# Editing an antibody Fv against a DUF2442 domain-containing protein

The target is a DUF2442 domain-containing protein from Bacteroidales, possibly a single domain of it. The binding site lies almost entirely in its loops.

Target sequence: MLQLVWVTDAQYMGGYKIAVTFNDGKSKTVDLESHLTGQVLSPLKDLDLFRTFKVTGWTIEWANGSDIAPEFLYNC

Starting Fv: VH: QVQLQQSGAEVKKPGSSVKVSCKASGGSISEHLISWVRQAPGQGLEWMGGIIPVIGRTNYAQKFQGRVTITADESTSTAYMELSSLRSEDTAVYYCAQHNLLDMSLTYWGKGTLVTVSS VL: SYVLTQPPSASGTPGQRVAISCSGSNSKLRYYLVHWYQQLPGAAPKLLIYSNDERPSGVPDRFSGSNSGTSASLAISRLQSEDEADYYCAAWKRSRSITVFGGGTKVTVL

All structures and binding effects here are computed predictions, with no experimental measurements behind them. Numbering is sequential along each chain rather than by an antibody scheme. Antibody residues are marked heavy or light, and all others are the target's.

In the starting model, the heavy chain covers a hydrophobic patch of target Leu4, Trp6 and Trp58. CDR-L3 meets the acidic Glu61 and Asp67, while light Tyr31 lies against target Val40 and Asn64 to Ser66. Each step is compared with the parent sequence, meaning the best design so far.

## Step 1: heavy R57V; light K93Y, R94I, S97V

These four edits together are predicted to be deleterious. In the parent sequence, light Lys93 and Arg94 form salt bridges with target Asp67, heavy Arg57 hydrogen-bonds to the target Gly57 backbone, and light Ser97 touches target Trp58. The variant has no reliable binding mode. Losing positive charge beside Asp67 is a plausible cause, though no edit is isolated.

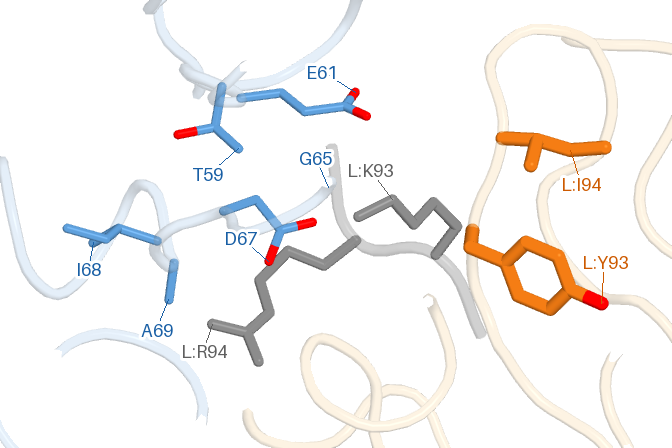
Light R94I and K93Y, overlaid on the parent pose near target Gly65, Asp67 and Ala69, with old side chains gray, new ones orange and target residues blue. The close-ups each come from a single predicted structure, whose polar contacts are dashed; the text counts only contacts that most of the models share.

## Step 2: heavy I52W, L101W; light K28S, R96W

Introducing three tryptophans and a serine is predicted to be deleterious. Heavy Ile52 and Leu101 originally rest on target Leu4, light Arg96 pairs with target Glu61, and light Lys28 only grazes the surface. The new side chains cannot be placed with confidence. Crowding, the removal of a salt bridge, or both could be responsible.

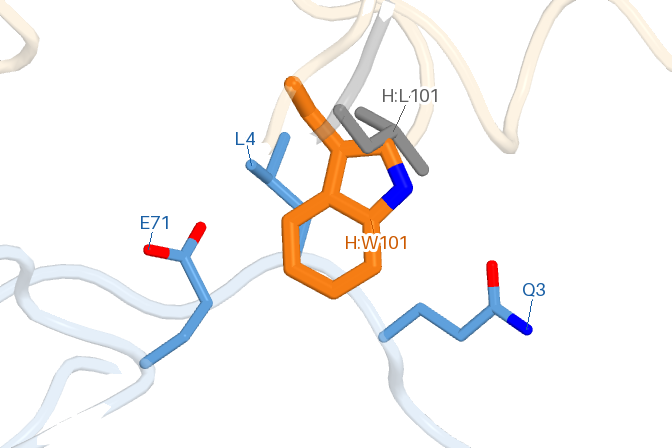
Heavy L101W, overlaid on the parent pose beside target Gln3, Leu4 and Glu71.

## Step 3: heavy L102P

On its own, heavy L102P is predicted to be deleterious. This CDR-H3 leucine has no stable target contact and the variant's placement is uncertain, so contacts do not explain the result. Proline restricts the backbone and may alter how neighbouring residues are presented.

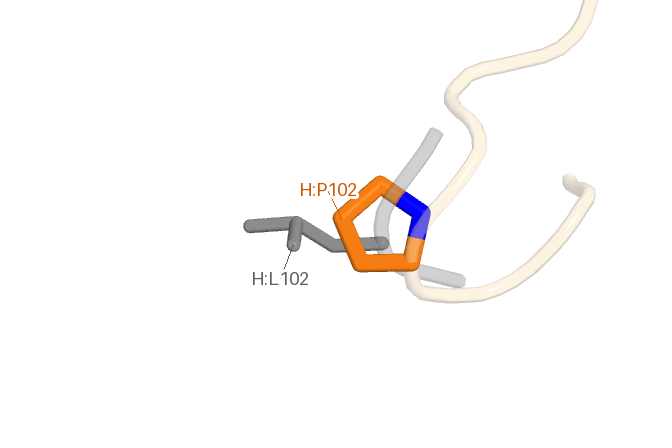
Heavy L102P, with no target residue near enough to show.

## Step 4: heavy I55M, R57Q

This CDR-H2 pair is predicted to be neutral, and the parent sequence stays unchanged. Heavy Met55 lies against target Trp6 as the isoleucine does. Heavy Gln57 gives up the arginine's contact with target Trp6 and its hydrogen bond to target Gly57. Those interactions appear dispensable, unless the methionine offsets their loss.

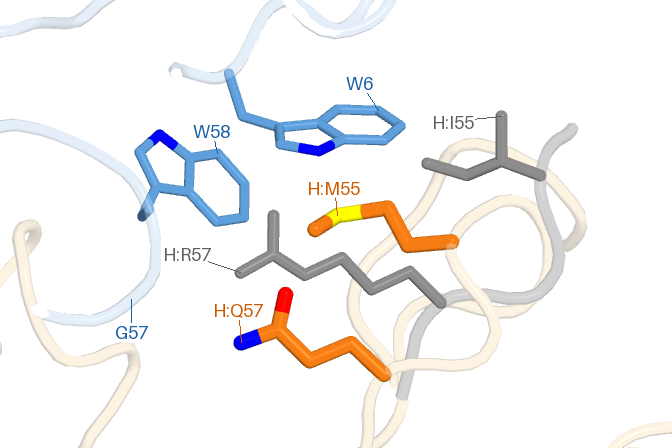
Heavy R57Q and I55M beside target Trp6, Gly57 and Trp58.

## Step 5: light R94K

The prediction for light R94K is deleterious. The arginine forms a salt bridge with target Asp67 and packs against both it and Ala69, whereas the lysine variant finds no dependable pose. Since the charge is preserved, arginine's reach or its broad, flat guanidinium group probably matters.

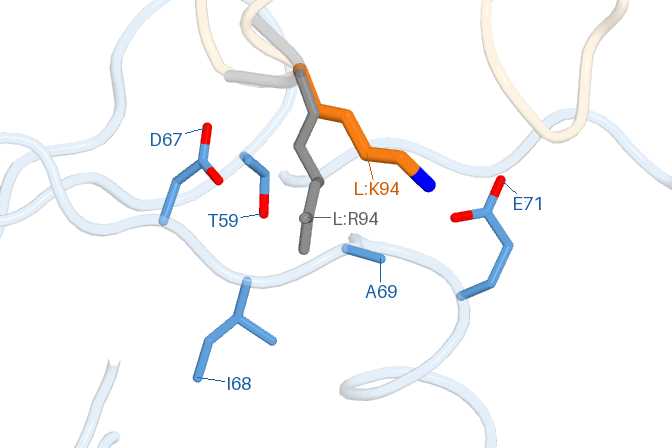
Light R94K near target Asp67, Ile68 and Ala69.

## Step 6: heavy R57N; light S95D

Together, these edits are predicted to be deleterious. Light Ser95 hydrogen-bonds to target Glu61 and Asp67, and its backbone pairs with that of target Trp58. The variant's contacts are unresolved, but an aspartate between those carboxylates would likely be repelled. Losing heavy Arg57 beside target Trp6 may also contribute, although step 4 suggests a smaller role for it.

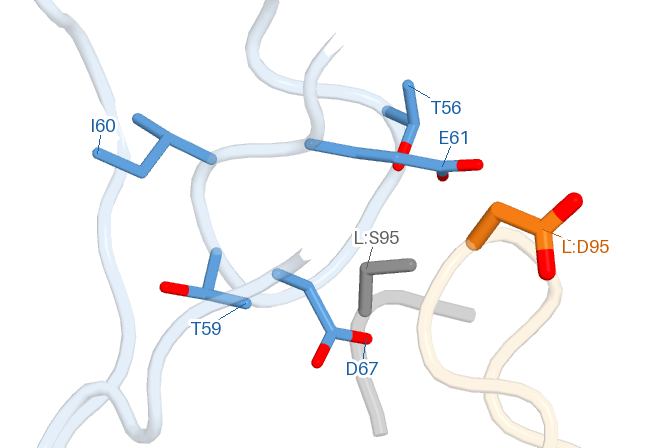
Light S95D, overlaid on the parent pose near target Thr59, Glu61 and Asp67.

## Step 7: light S95H

Light S95H alone is predicted to be deleterious. No well-defined complex emerges. The histidine ring is probably too bulky for the spot where serine's small hydroxyl bonds to target Glu61 and Asp67.

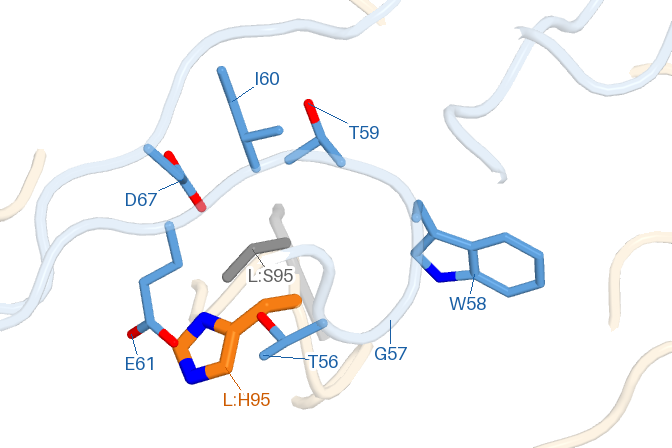
Light S95H among target Thr56, Trp58, Glu61 and Asp67.

## Step 8: heavy I55M, L101F, L102P; light S97L

This combination is predicted to be strongly beneficial, and all four edits enter the parent sequence. Where heavy Leu101 reaches only target Leu4, the phenylalanine spreads across Leu2, Gln3, Leu4 and Glu71. Heavy Pro102 brushes target Leu2 and Glu71, heavy Met55 stays on target Trp6, and light Leu97 offers target Trp58 a larger nonpolar surface than serine.

The surroundings shift too. Heavy Glu31 and Val54 gain contact with target Leu4 and Trp6 respectively, and light Arg30 hydrogen-bonds to target Gln39. Heavy Leu33 leaves target Trp58, heavy Ile52 leaves target Leu4, and light Ser95 loses its backbone bond to target Trp58.

Better hydrophobic coverage is a reasonable explanation, but no single edit can take the credit. The proline, unfavourable alone in step 3, is either better suited to its new neighbours or outweighed by them.

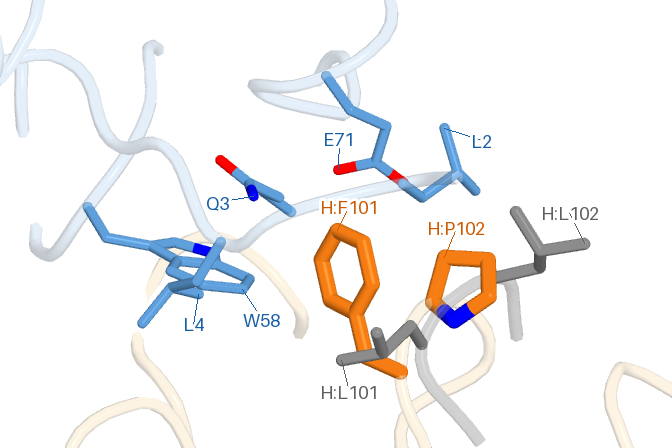
Heavy L101F and L102P with target Leu2, Gln3, Leu4, Trp58 and Glu71.

## Step 9: heavy H32D, M55I, F101L, P102L

A strongly deleterious effect is predicted for heavy H32D with these three reversions. The variant lacks a trustworthy pose. Removing the phenylalanine from the target's N-terminal residues and Glu71 may explain much of this. Heavy His32 has no stable target contact, but a cost from the new aspartate cannot be excluded.

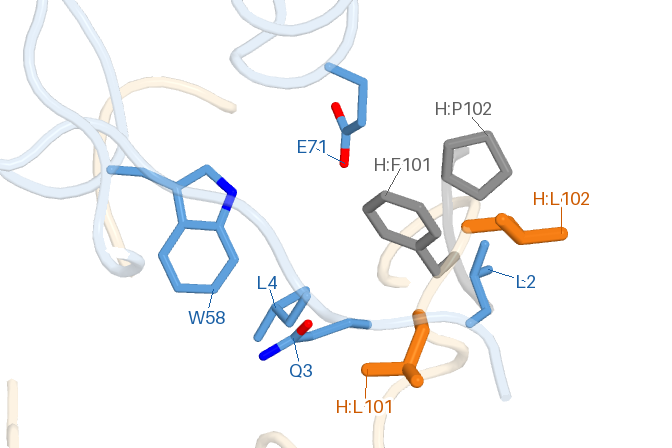
Heavy F101L and P102L near target Leu2, Gln3, Leu4 and Glu71.

## Step 10: heavy H99E, M104F; light L33D, L97S

This set is predicted to be deleterious. Heavy Met104 and light Leu97 both press on target Trp58 in the parent sequence; afterwards, heavy Phe104 makes no lasting contact and light Ser97 only skims the ring. Heavy position 99 and light position 33 stay off the target.

Heavy Met55 gains contact with target Trp58, but heavy Phe101 leaves target Glu71. Light Arg30 and Arg94 also lose hydrogen bonds to target Gln39 and the Asp67 backbone, respectively. Thinner packing around Trp58 probably contributes to the decline.

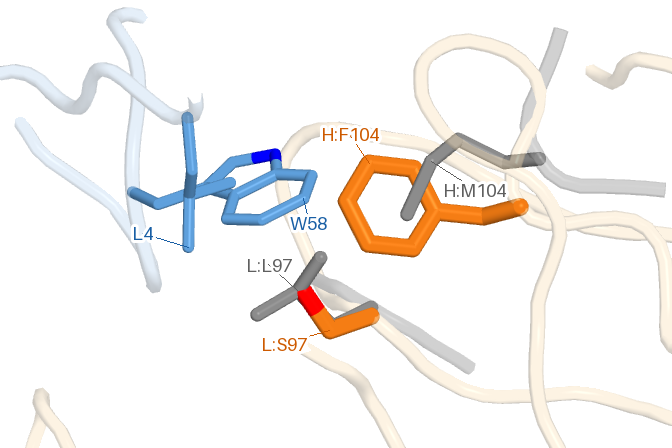
Light L97S and heavy M104F with target Leu4 and Trp58.

## Step 11: light Y31F, S95Q

The two light-chain edits are predicted to be strongly deleterious. Light Tyr31 lies along target Val40 and Asn64 to Ser66, while light Ser95 now hydrogen-bonds with target Thr56, Gly57, Glu61 and Asp67. The variant cannot be positioned reliably. Glutamine plausibly overfills the serine's site, in line with steps 6 and 7, though loss of the tyrosine hydroxyl is not tested separately.

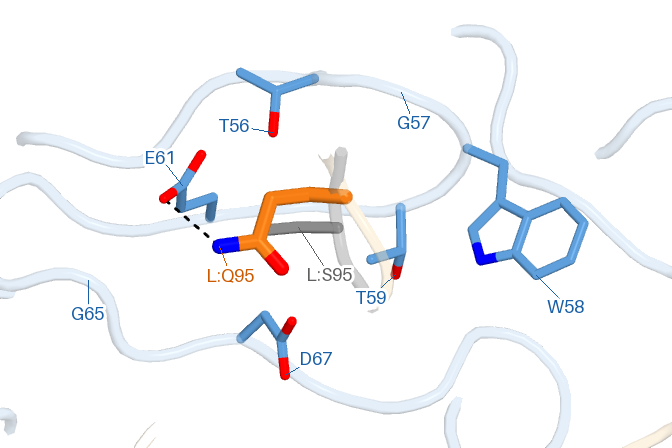
Light S95Q among target Thr56, Gly57, Glu61 and Asp67.

## Step 12: heavy H32M

Heavy H32M is predicted to be deleterious. Neither side chain holds a target contact, so the effect seems indirect. Heavy Glu31, Arg57 and Phe101 lose packing on target Leu4, Gly57 and Leu2, respectively. New contacts from heavy Leu33 to target Leu4 and Trp58, and from heavy Met55 to target Trp58, apparently do not compensate.

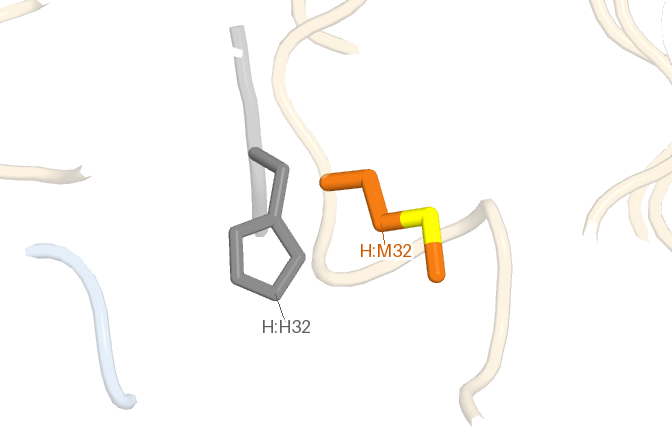
Heavy H32M, with no target residue within drawing range.

## Step 13: heavy S28T; light W92F

These conservative edits are predicted to be strongly beneficial, and both are carried forward. Neither position touches the target steadily, before or after. Heavy Met55 adds contact with target Trp58, while heavy Arg57, Phe101 and Met104 lose packing on target Gly57, Gln3 and Trp58, respectively. Light Arg96 comes close to the similarly charged target Lys54. These shifts do not explain the gain, which may instead reflect loop shape or packing within the antibody.

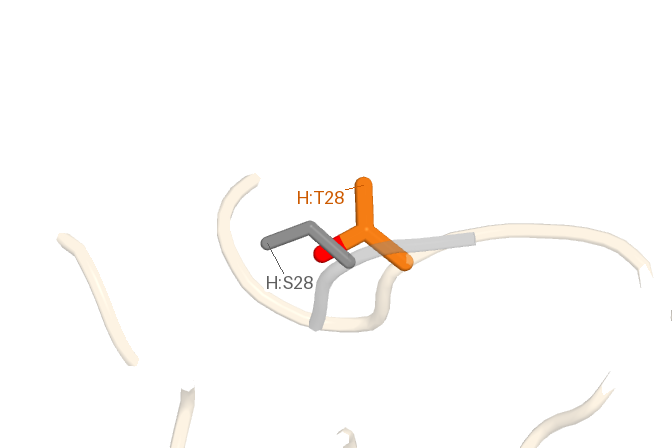
Heavy S28T, with no target residue close enough to appear.

## Step 14: heavy M55I, G56D, R57M; light L97S

For this group, the predicted effect is strongly deleterious. In the parent sequence, heavy Met55 spans target Trp6 and Trp58, light Leu97 also covers that Trp58, and heavy Arg57 bonds to target Gly57. No convincing pose remains. Poorer coverage of the tryptophans is one likely cause, and replacing the noncontacting heavy Gly56 may also strain CDR-H2.

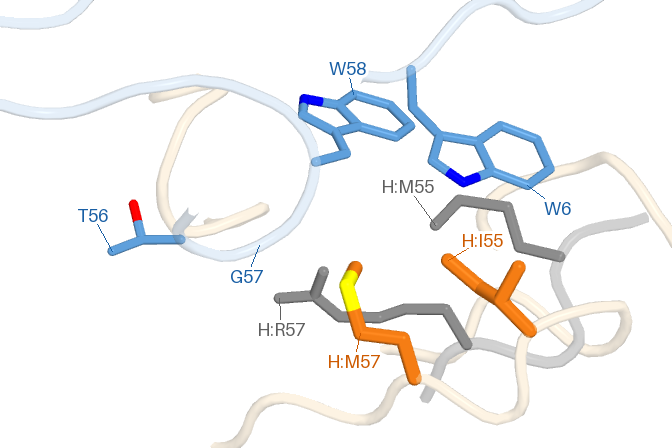
Heavy M55I and R57M near target Trp6, Thr56, Gly57 and Trp58.

## Step 15: light L33D

Made alone, light L33D is predicted to be beneficial and is kept. Neither leucine nor aspartate has a persistent target contact, so the interface offers no direct explanation. The same edit appears in the unfavourable step 10, which shows that a group's outcome need not apply to each member.

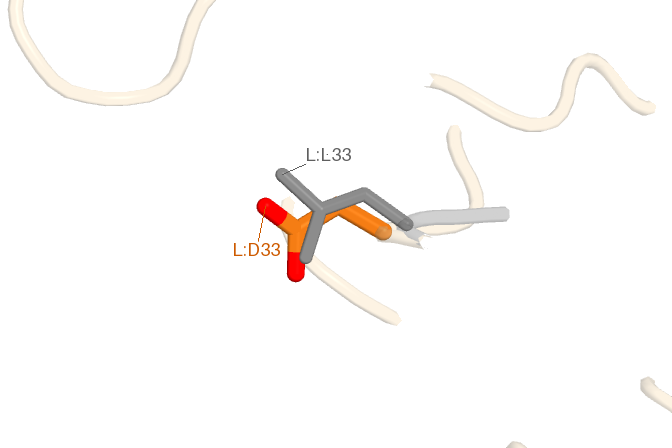
Light L33D, with no target residue close enough to draw.

## Final design

The best design is the product of step 15, predicted to be far better than the start and with a confidently modelled interface. It carries heavy S28T, I55M, L101F and L102P, and light L33D, W92F and S97L.

Final Fv: VH: QVQLQQSGAEVKKPGSSVKVSCKASGGTISEHLISWVRQAPGQGLEWMGGIIPVMGRTNYAQKFQGRVTITADESTSTAYMELSSLRSEDTAVYYCAQHNFPDMSLTYWGKGTLVTVSS VL: SYVLTQPPSASGTPGQRVAISCSGSNSKLRYYDVHWYQQLPGAAPKLLIYSNDERPSGVPDRFSGSNSGTSASLAISRLQSEDEADYYCAAFKRSRLITVFGGGTKVTVL

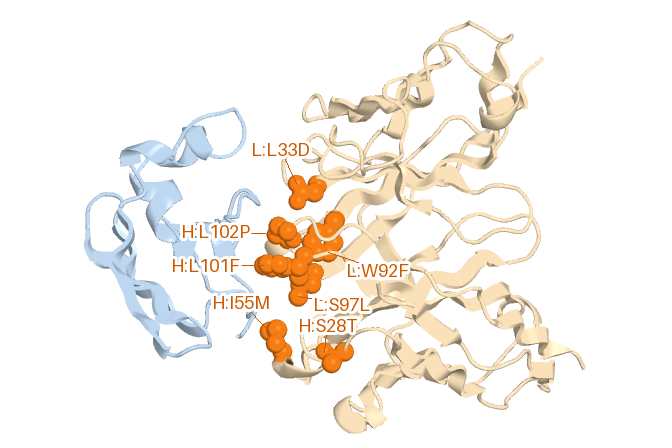
The final complex, with the target pale blue, the antibody pale orange and side chains that differ from the start as orange spheres.

## What this target wants from a binder

The predictions favour nonpolar coverage of target Leu4, Trp6 and Trp58. Heavy Phe101 supplies an aromatic ring against target Leu4 and Glu71, and heavy Val54 and Met55 cover target Trp6. Heavy Ile52, Met55 and Met104 join light Leu97 around target Trp58.

At the acidic patch, they favour light Lys93 and Arg94 beside target Asp67, light Arg96 beside target Glu61, and the small, hydrogen-bonding light Ser95 between those carboxylates. Light Arg30 and Tyr31 extend the interface over target Gln39 and Val40.

They disfavour larger or acidic residues at light position 95, lysine at light position 94, methionine at heavy position 32, and combinations that strip positive charge from CDR-L3 or packing from target Trp58. Positions without target contacts can move the prediction either way, so they are worth testing individually.